# Sequence edits in an antibody Fv against an X8 domain-containing protein

The target was an X8 domain-containing protein from the IRL clade. The sequence used may be one domain of it.

Target: MTKYSISSIFILISMLNAGGENFNFANGMITMENPDSWCIAKPSASLEELNYNLIHACITHSCSMIEKDGDCYEPDTLYSHASRAMNRFYADHGKDEFFCNTFFRNSGLIVLSDPSYGSCKYD

The binder was an antibody Fv, with a heavy chain (HC) and a light chain (LC).

Starting binder, HC then LC: VH: DVQLQESGPSLVKPSQTLSLTCSVTGDSISSGAWSWIRKFPGNRLEYMGYVSFSGSTNYNPSLKSRISITRDTSKNQYYLDLNSVTTEDTATYYCANYDPEYWGQGTLVTVSA VL: DIVLTQSPATLSVTPGNSVSLSCRASQSVDRFLHWYQQKSHESPRLLIKYAYIRVSGIPSRFRGRGRGTRFRLSINSVETEDFGMYFCQQTDPRQLTFGGGTKLEIK

A model of the two together, with the target as the first chain:
């Protein structure tokens, strides 16, 4: 809930509305064009795609968070590890859509809900 | 700072195997991917292939029958073996990371009788 | 195979002037294109990643642009240390290939 001080985004929109400066136009959508977002693997991604994604997400940066002592090791599944690695790569590149979609051969999915769980915090 | 250094013979006879070592300091080869690239006389660059943190390899199709890239994570080294060389394999050989952003100094290997 | 054609092969310029180097791919590589500089007796240096992302430490006078099949590297106000070879590389994981290079030399 606190992480959903995404209210900050809605607060920005609300500040515009509170002054009668209504941004029901596409303003709310435009001012929301940069809500926080995450990259994960599509649920339909194949084992081959997941392996590809993991390798290429970790190929330039260490992925220690998904190694045995890392905060995102559990659950020990290829899907979870690939998704976390993809998300770090995406975040490292300014959350530019290219680095979730085209870069991963369209096997990535941009989500607007924080996929963090337990000790595993997504960027 | 990441540093890469090539080592190996500077002269190899035709039909033999060209074997080079890349020693890496400042980073662990257990993460990322590690490449071999060569520059021919006349300034043409060729990406030869890489070995990744998982041990998987990706080779230039033109070399696939002759190339092997391996690693020894305990020594923080990775290796190039290029079989059945000819004079066309005379080049400066570089080791580098994946992008590549970090390059070794390069080592000239001449293939001649 | 994807072929990268760089033009011109040689570009002569007086320091202080600006230049634009061309790289053309035989089929689309989207944004999977890198630019490198190699000076005499040095290893190549990565300048631009994924068409337009400047690598940390690269001067802002270097700018990349393009997507698909046509790419350019611009150098505003060329400095004497900028002379050398420039290569584009397509980085689509299916095949990693370099262009033939453009030599930037003093006029």
């Amino acid at each position: 809930m606190t992480k959903y001080s995404i209210s900050s985004i809605f607060i920005l929109i609300s500040m515009l509305n509170a002054g009668g400066e209504n941004f029901n136009f596409a303003n709310g959508m435009i001012t929301m064009e940069n809500p926080d977002s995450w990259c994960i693997a599509k649920p339909s991604a194949s084992l081959e795609e997941l392996n590809y994604n993991l390798i290429h997400a970790c190929i330039t940066h260490s992925c220690s968070m998904i190694e045995k002592d890392g905060d995102c090791y559990e659950p020990d599944t290829l899907y979870s590890h690939a998704s976390r690695a993809m998300n770090r790569f995406y975040a490292d590149h300014g959350k530019d859509e290219f680095f979730c979609n085209t870069f991963f051969r369209n096997s990535g999915l941009i989500v607007l809900s924080d996929p963090s769980y337990g000790s595993c915090k997504y960027d | 700072d990441v540093q890469l250094q090539e080592s190996g013979p500077s002269l190899v006879k035709p039909s033999q195997t060209l074997s080079l070592t890349c020693s890496v300091t400042g980073d662990s080869i257990s993460s990322g991917a590690w490449s071999w690239i060569r520059k021919f006389p006349g300034n043409r660059l060729e990406y030869m292939g890489y070995v990744s943190f998982s041990g998987s390899t990706n080779y230039n199709p033109s070399l696939k029958s002759r190339i092997s890239i391996t690693r020894d994570t305990s020594k923080n080294q990775y290796y190039l073996d290029l079989n059945s060389v000819t004079t066309e394999d005379t080049a400066t050989y570089y080791c580098a990371n994946y992008d590549p952003e970090y390059w070794g100094q390069g080592t000239l290997v001449t293939v001649s009788a | 195979d994807i072929v990268l054609t760089q033009s011109p092969a040689t570009l002569s310029v007086t320091p202080g002037n600006s230049v634009s180097l061309s790289c053309r791919a035989s089929q689309s590589v989207d944004r999977f294109l890198h630019w490198y500089q190699q000076k005499s007796h040095e290893s190549p240096r990565l300048l631009i990643k994924y068409a337009y992302i400047r690598v940390s430490g690269i001067p802002s006078r270097f700018r990349g642009r393009g997507r698909g099949t046509r790419f350019r590297l611009s150098i505003n106000s060329v400095e004497t240390e900028d002379f050398g070879m420039y290569f584009c590389q397509q980085t689509d994981p299916r095949q990693l290939t370099f262009g033939g290079g453009t030599k930037l030399e003093i006029k």

Residues were numbered sequentially along each chain, so the numbers do not follow an antibody scheme.

## The site and the starting interface

The targeted surface was largely greasy. Target residues I55, C58 and I59 lay on helix, with T60 and S62 in the adjoining loop. A second helical patch offered F98, F99, T102 and F103, flanked by acidic D96 and basic R105.

In the starting model, HC covered the I59 side and LC the phenylalanine side. LC R31 formed a salt bridge with target D96, and LC D92 formed one with target R105.

Each variant below was compared with the template, meaning the best design so far. All structures and binding effects here are computed estimates, and only experiments could confirm them.

## HC Y50Q + LC F32I + LC P93L

HC Y50 (CDR-H2) lay against target I59. LC F32 (CDR-L1) touched F98, T102 and F103, and LC P93 (CDR-L3) touched H56. What this variant did to predicted binding, relative to the template, was reduce it by a large margin, and the starting binder remained the template. Q50 and L93 kept only marginal contact, I32 kept F98 alone, and the backbone hydrogen bond between HC A33 and I59 disappeared as the pose shifted. The smaller, non-aromatic I32 may have covered the phenylalanine patch less well, but the three edits cannot be separated.

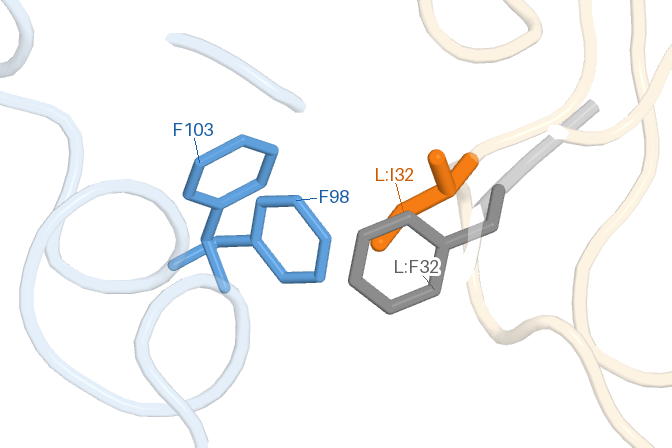
Close-up of LC F32I, with the old side chain in gray, the new one in orange and target residues F98 and F103 in blue. Throughout, dashed lines are the polar contacts of just the one model drawn; the text goes by what most predictions agree on, which may be fewer bonds.

## HC A33G + HC Y98F + LC R31Y + LC I53V

HC A33 (CDR-H1) made a backbone hydrogen bond with target I59 and also touched it, as did HC Y98 (CDR-H3). LC R31 paired with D96 and lay on F98, while LC I53 (CDR-L2) met F99. Binder against the target, the entry for this variant was a large predicted regression from the template, which stayed as it was. The model did not place the complex reliably, so no new contacts can be read. Tyrosine lacks arginine's positive charge, which may have left D96 without its partner.

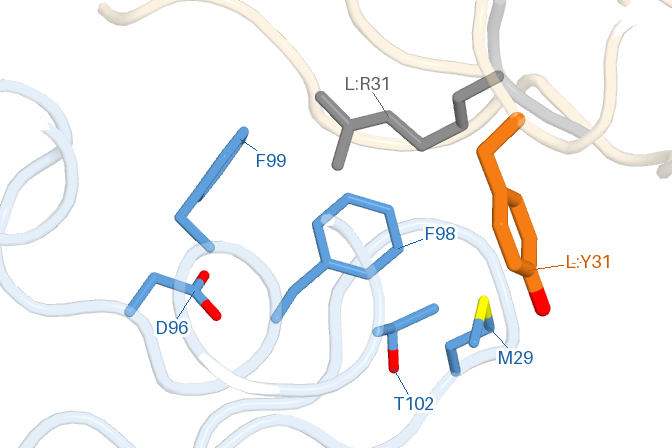
Close-up of LC R31Y, with target residues M29, D96, F98, F99 and T102.

## LC P93G

LC P93 touched target H56 from CDR-L3, and here it was edited alone. Binding to the target was what was examined, and the predicted result was a large loss relative to the template; the edit was not kept. G93 had no steady contact with the target, and the pose shifted. Glycine has no side chain with which to replace proline's contact, though losing one contact hardly seems enough to explain a drop of this size.

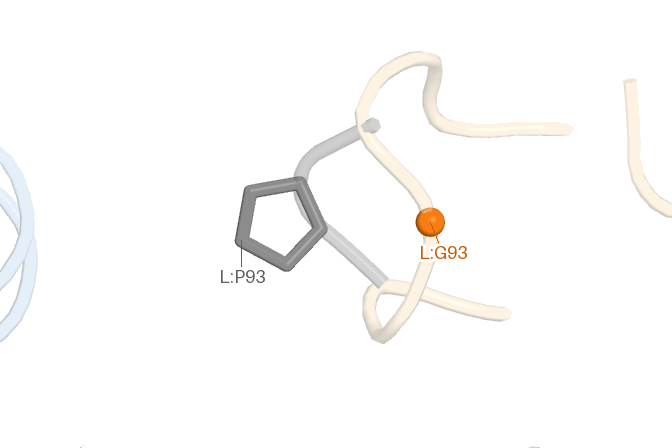
Close-up of LC P93G, with no target residue close enough to be drawn.

## HC Y50F + HC F53D + HC Y98H

HC Y50 and HC Y98 both lay against target I59, and HC F53 (CDR-H2) covered I55 and C58. The predicted affinity of this variant, set against the template, came out far behind, and the template stood. The binder settled into a different pose. F50 touched I59 and T60, and H98 touched T60. D53 made a backbone hydrogen bond with T60, met H61, and used its side chain to hydrogen-bond the backbone of S62. Replacing a greasy ring with a charged group probably suited I55 and C58 poorly, whatever polar contacts were gained.

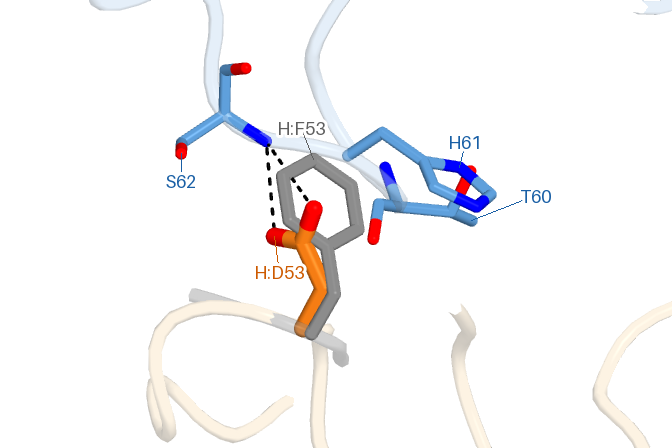
Close-up of HC F53D, with target residues T60, H61 and S62.

## HC S31F + HC G32P + LC D30N + LC F32Q

HC S31 (CDR-H1) touched target S62, and its neighbor G32 came only marginally near C58 and I59. On LC, D30 met T102 and F32 covered F98, T102 and F103. It was through these four edits that the binder was modified, and its predicted affinity fell sharply, so none was carried forward. The complex was not placed with confidence, leaving the new contacts unknown. Polar glutamine in place of phenylalanine was likely a poor match for F98 and F103, though the other edits may have contributed.

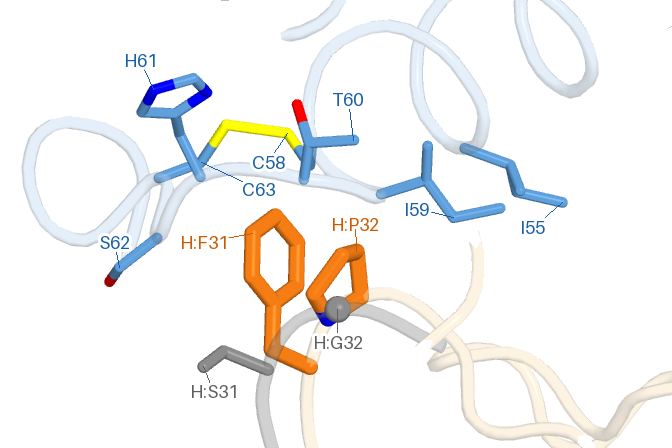
Close-up of HC S31F and HC G32P, with target residues I55, C58, I59, T60, H61, S62 and C63.

## LC R31E + LC Y50L + LC P93A

LC R31 paired with target D96 and lay on F98, LC Y50 (CDR-L2) covered F98, F99 and F103, and LC P93 touched H56. What the variant did to predicted binding was again a large reduction relative to the template, which did not change. No dependable pose emerged. R31E put a negative charge where a positive one had faced D96, so repulsion is a reasonable inference, but the share of each edit is unknown.

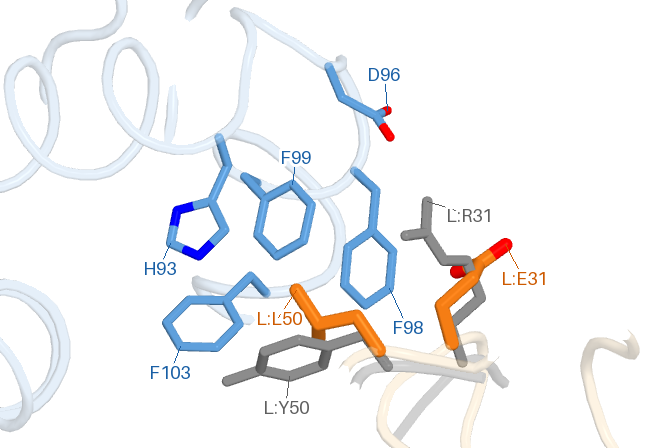
Close-up of LC Y50L and LC R31E, with target residues H93, D96, F98, F99 and F103.

## HC A33G

HC A33 made its backbone hydrogen bond with target I59 and rested its small side chain on the same residue. Binder against the target, the entry for this single edit was a predicted improvement on the template, and A33G was carried forward. The hydrogen bond remained, the alanine side-chain contact was gone, and the neighboring HC S52 now touched I59. Removing the methyl group may have made room for a closer fit around I59.

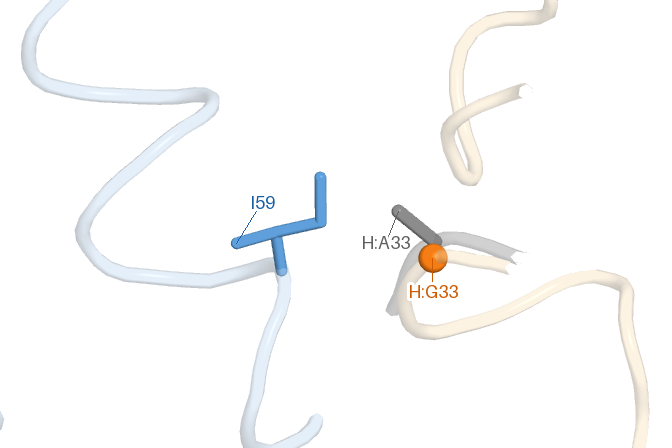
Close-up of HC A33G, with target residue I59.

## HC F53V

In the new template, HC F53 covered target I55, C58 and I59. Binding was examined for this single edit, and the predicted result was a large loss relative to the template, which was retained. V53 gained a backbone hydrogen bond with I59 and touched I59, H61 and S62, and LC P93 reached I59. However, contact with I55 and C58 was lost at position 53, along with the HC S31 contact to S62, the G33 hydrogen bond to I59 and a Y50 hydrogen bond to H56. Valine is smaller than phenylalanine and has no ring, so it probably could not fill the same space.

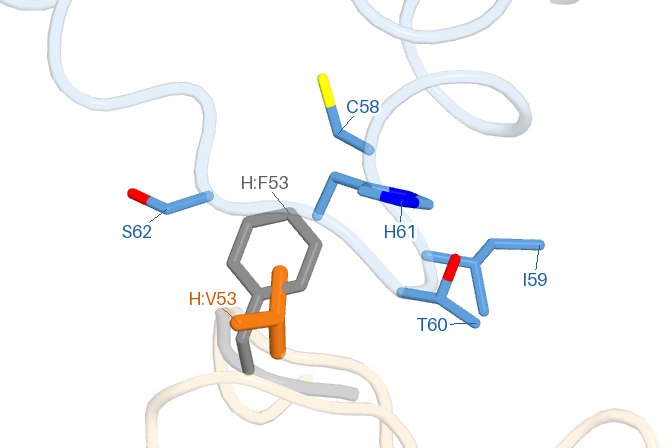
Close-up of HC F53V, with target residues C58, I59, T60, H61 and S62.

## LC R31N

LC R31 held its salt bridge with target D96 and lay on F98. The predicted affinity of the variant, set against the template, came out far behind, and R31 was kept. N31 still touched F98, but the salt bridge was gone, and HC S52 and HC F53 both lost contact with I59. Because this edit was made alone, the loss can be assigned to it, and the missing positive charge is the likeliest reason.

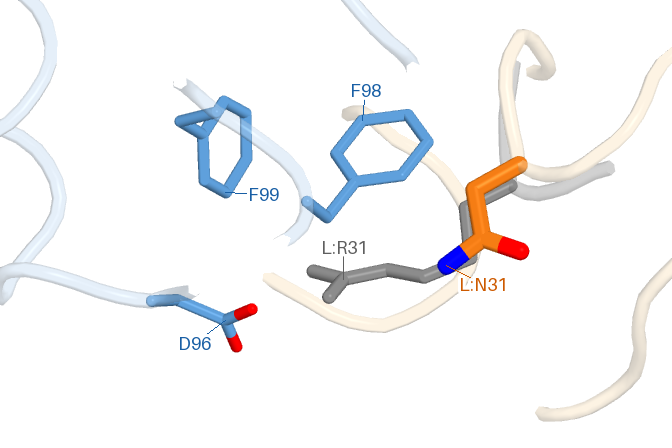
Close-up of LC R31N, with target residues D96, F98 and F99.

## LC Y50M

LC Y50 lay against target F99 and F103. It was through this one edit that the binder was modified, and its predicted affinity fell sharply, leaving the template in place. M50 touched the same two phenylalanines, so the listed contacts do not explain the drop. Loss of the aromatic ring is one possibility.

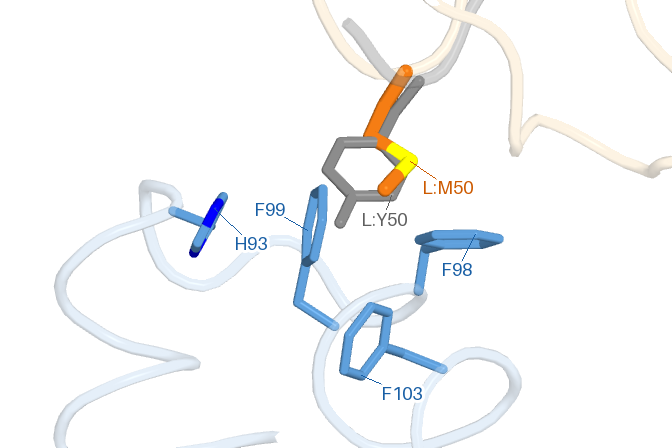
Close-up of LC Y50M, with target residues H93, F98, F99 and F103.

## HC S54L + LC P93G + LC L96F

HC S54 (CDR-H2) only grazed target I55, LC P93 touched H56, and LC L96 (CDR-L3) had no steady target contact. What this variant did to predicted binding, relative to the template, was improve it, and all three edits were carried forward. L54 now lay on I55, a sensible match of greasy side chains. G93 and F96 made no steady contact. The backbone of LC D92 gained a hydrogen bond to R105, while LC R94, a like charge, moved away from R105. HC S52 lost its contact with I59. P93G had scored poorly alone in the starting binder, so its effect here appears to depend on its surroundings.

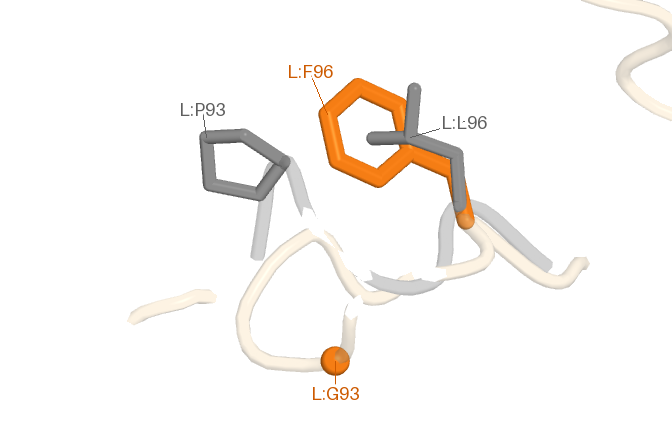
Close-up of LC P93G and LC L96F, with no target residue close enough to be drawn.

## HC I29V + HC S31N + HC S52H + HC D99L

HC I29 (CDR-H1) had no steady target contact. HC S31 touched S62, while HC S52 (CDR-H2) and HC D99 (CDR-H3) came only marginally near I59 and T60. Binder against the target, the entry for this variant was a predicted improvement on the template, and all four edits were carried forward. H52 now touched both I55 and I59, and N31 kept S62. V29 and L99 made no steady contact, and LC Y50 lost F98. The larger H52 may have helped by covering more of the greasy surface, but the gain belongs to the group.

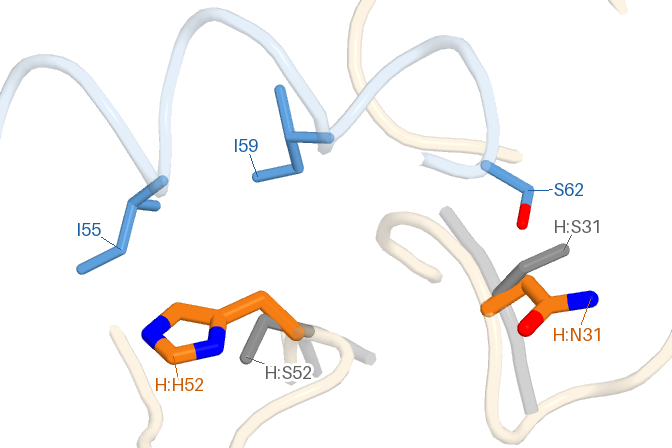
Close-up of HC S52H and HC S31N, with target residues I55, I59 and S62.

## LC F32I

LC F32 touched target F98, T102, F103 and R105 in the updated template, and this time it was edited alone. Binding was examined, and the predicted result was a plain loss relative to the template, which kept F32. I32 held only F98. LC D30 lost T102 and LC D92 lost its backbone hydrogen bond to R105, while HC Y98 gained T60 and LC Y50 gained H93. The smaller, non-aromatic side chain probably covered too little of the patch.

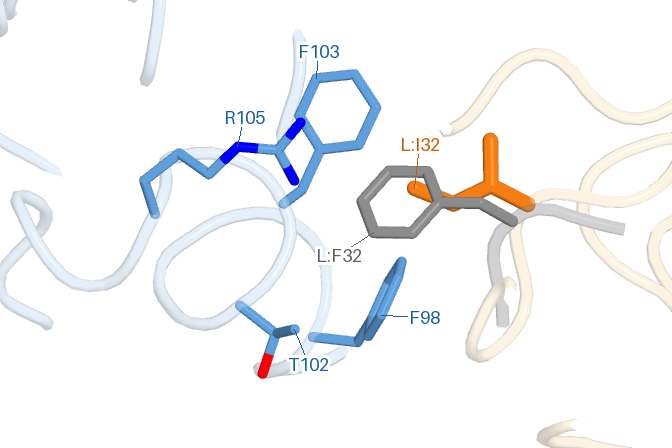
Close-up of LC F32I, with target residues F98, T102, F103 and R105.

## HC H52D + HC P100L + LC D92L + LC F96S

HC H52 touched target I55 and I59, and LC D92 held R105 through both a salt bridge and a backbone hydrogen bond. HC P100 and LC F96 had no steady target contact. The predicted affinity of the variant, set against the template, came out plainly behind, and the template was unchanged. D52 kept only I59, and L92 lost both links to R105. HC L99 gained T60, but LC D30 lost T102. Leucine cannot pair with a positive charge, which may account for part of the loss.

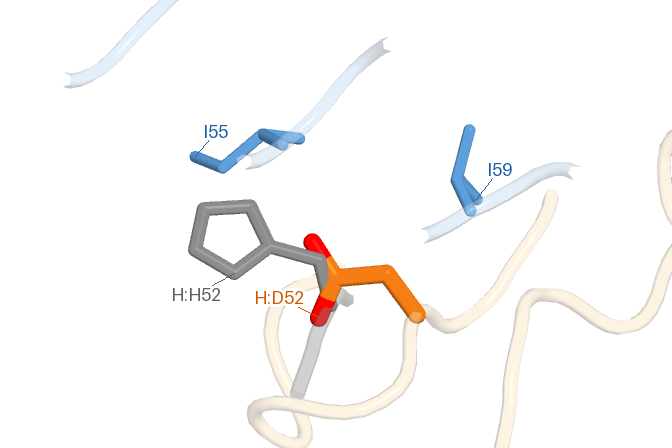
Close-up of HC H52D, with target residues I55 and I59.

## HC Y98D + LC F32L + LC K49N + LC I53V

HC Y98 lay on target I59, LC F32 covered F98, T102, F103 and R105, and LC I53 touched F99. LC K49, a framework residue, came only marginally near H93. It was through these edits that the binder was modified, and its predicted affinity fell sharply, so the template was retained. The pose was too uncertain to read contacts from. A charged aspartate facing greasy I59 is a plausible contributor.

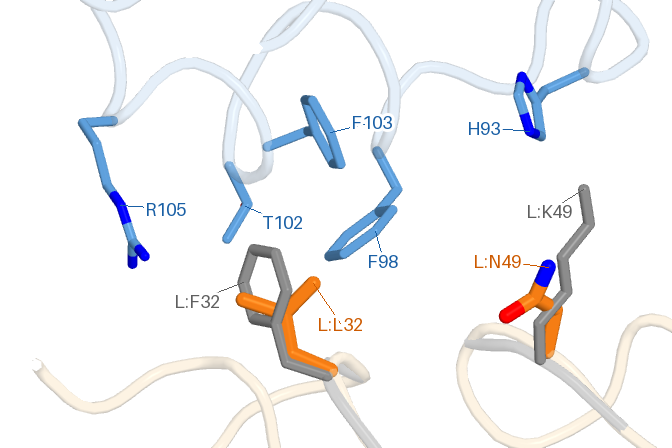
Close-up of LC F32L and LC K49N, with target residues H93, F98, T102, F103 and R105.

## HC F53P + HC Y98E + LC R31M

HC F53 covered target I55, C58 and I59, HC Y98 touched I59, and LC R31 paired with D96 while lying on F98. What the variant did to predicted binding was a large reduction relative to the template, which stayed in place. Its pose was unreliable. Methionine cannot supply the charge that paired with D96, but the other two edits altered contact residues as well.

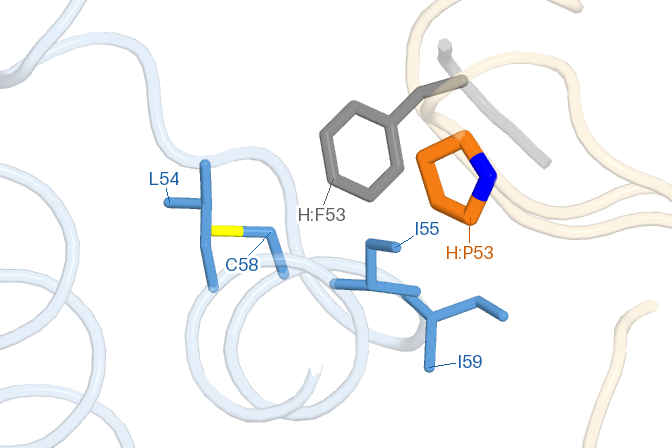
Close-up of HC F53P, with target residues L54, I55, C58 and I59.

## HC H52L + HC N58Y + LC F32L + LC I53E

HC H52 touched target I55 and I59, LC F32 covered F98, T102, F103 and R105, and LC I53 met F99. HC N58 (CDR-H2) had no steady target contact. Binder against the target, the entry for this variant was a large predicted regression from the template, and no edit was kept. No trustworthy pose was available. Placing a charged glutamate against F99 is one likely problem among several changes.

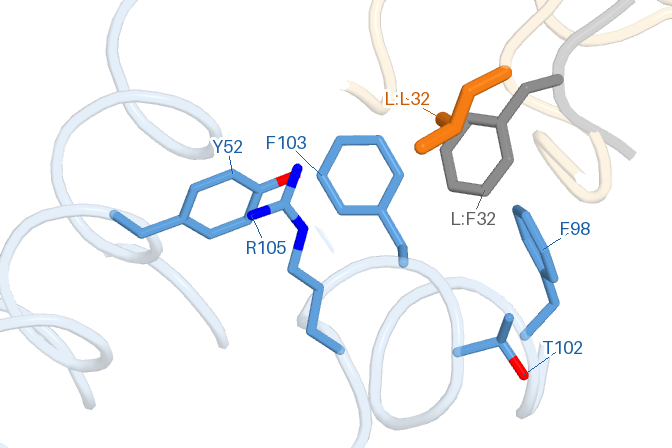
Close-up of LC F32L, with target residues Y52, F98, T102, F103 and R105.

## The overall best design

The best design carried HC I29V + S31N + A33G + S52H + S54L + D99L and LC P93G + L96F. Its predicted binding was far better than that of the starting binder, and its interface was modelled with confidence.

Final binder, HC then LC: VH: DVQLQESGPSLVKPSQTLSLTCSVTGDSVSNGGWSWIRKFPGNRLEYMGYVHFLGSTNYNPSLKSRISITRDTSKNQYYLDLNSVTTEDTATYYCANYLPEYWGQGTLVTVSA VL: DIVLTQSPATLSVTPGNSVSLSCRASQSVDRFLHWYQQKSHESPRLLIKYAYIRVSGIPSRFRGRGRGTRFRLSINSVETEDFGMYFCQQTDGRQFTFGGGTKLEIK

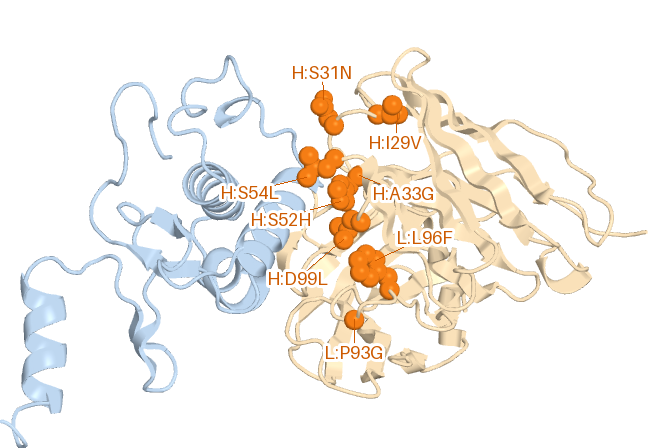
The whole final complex, with the target in pale blue, the binder in pale orange and the side chains that differ from the start as orange spheres.

## What this target wants from a binder

The predictions favor a greasy HC surface over target I55, C58 and I59. At HC 53 they favor phenylalanine: valine alone lost heavily, and aspartate and proline lost in groups. Glycine at HC 33 helped alone, keeping the backbone hydrogen bond to I59. L54 and H52 added contact with I55 within groups that gained, so their individual worth is unproven. Tyrosine at HC 50 and HC 98 is worth keeping for its contact with I59, although its replacements were tested only in groups.

On LC, the clearest need is a positive charge at position 31, facing target D96; asparagine alone cost a great deal. Aromatic side chains suit positions 32 and 50 beside the target's phenylalanines, since F32I and Y50M each lost alone. I53 is a sensible greasy partner for F99, and an acidic D92 for R105, but both rest on grouped evidence. Position 93 depends on context: glycine lost alone in the starting binder yet was part of a later gain.

The predictions advise against giving up the charge at LC 31, shrinking HC F53 or LC F32, or trading LC Y50 for a flexible, non-aromatic chain. Charged side chains facing I59 or F99 are also best avoided, though more tentatively, because they were never tested alone.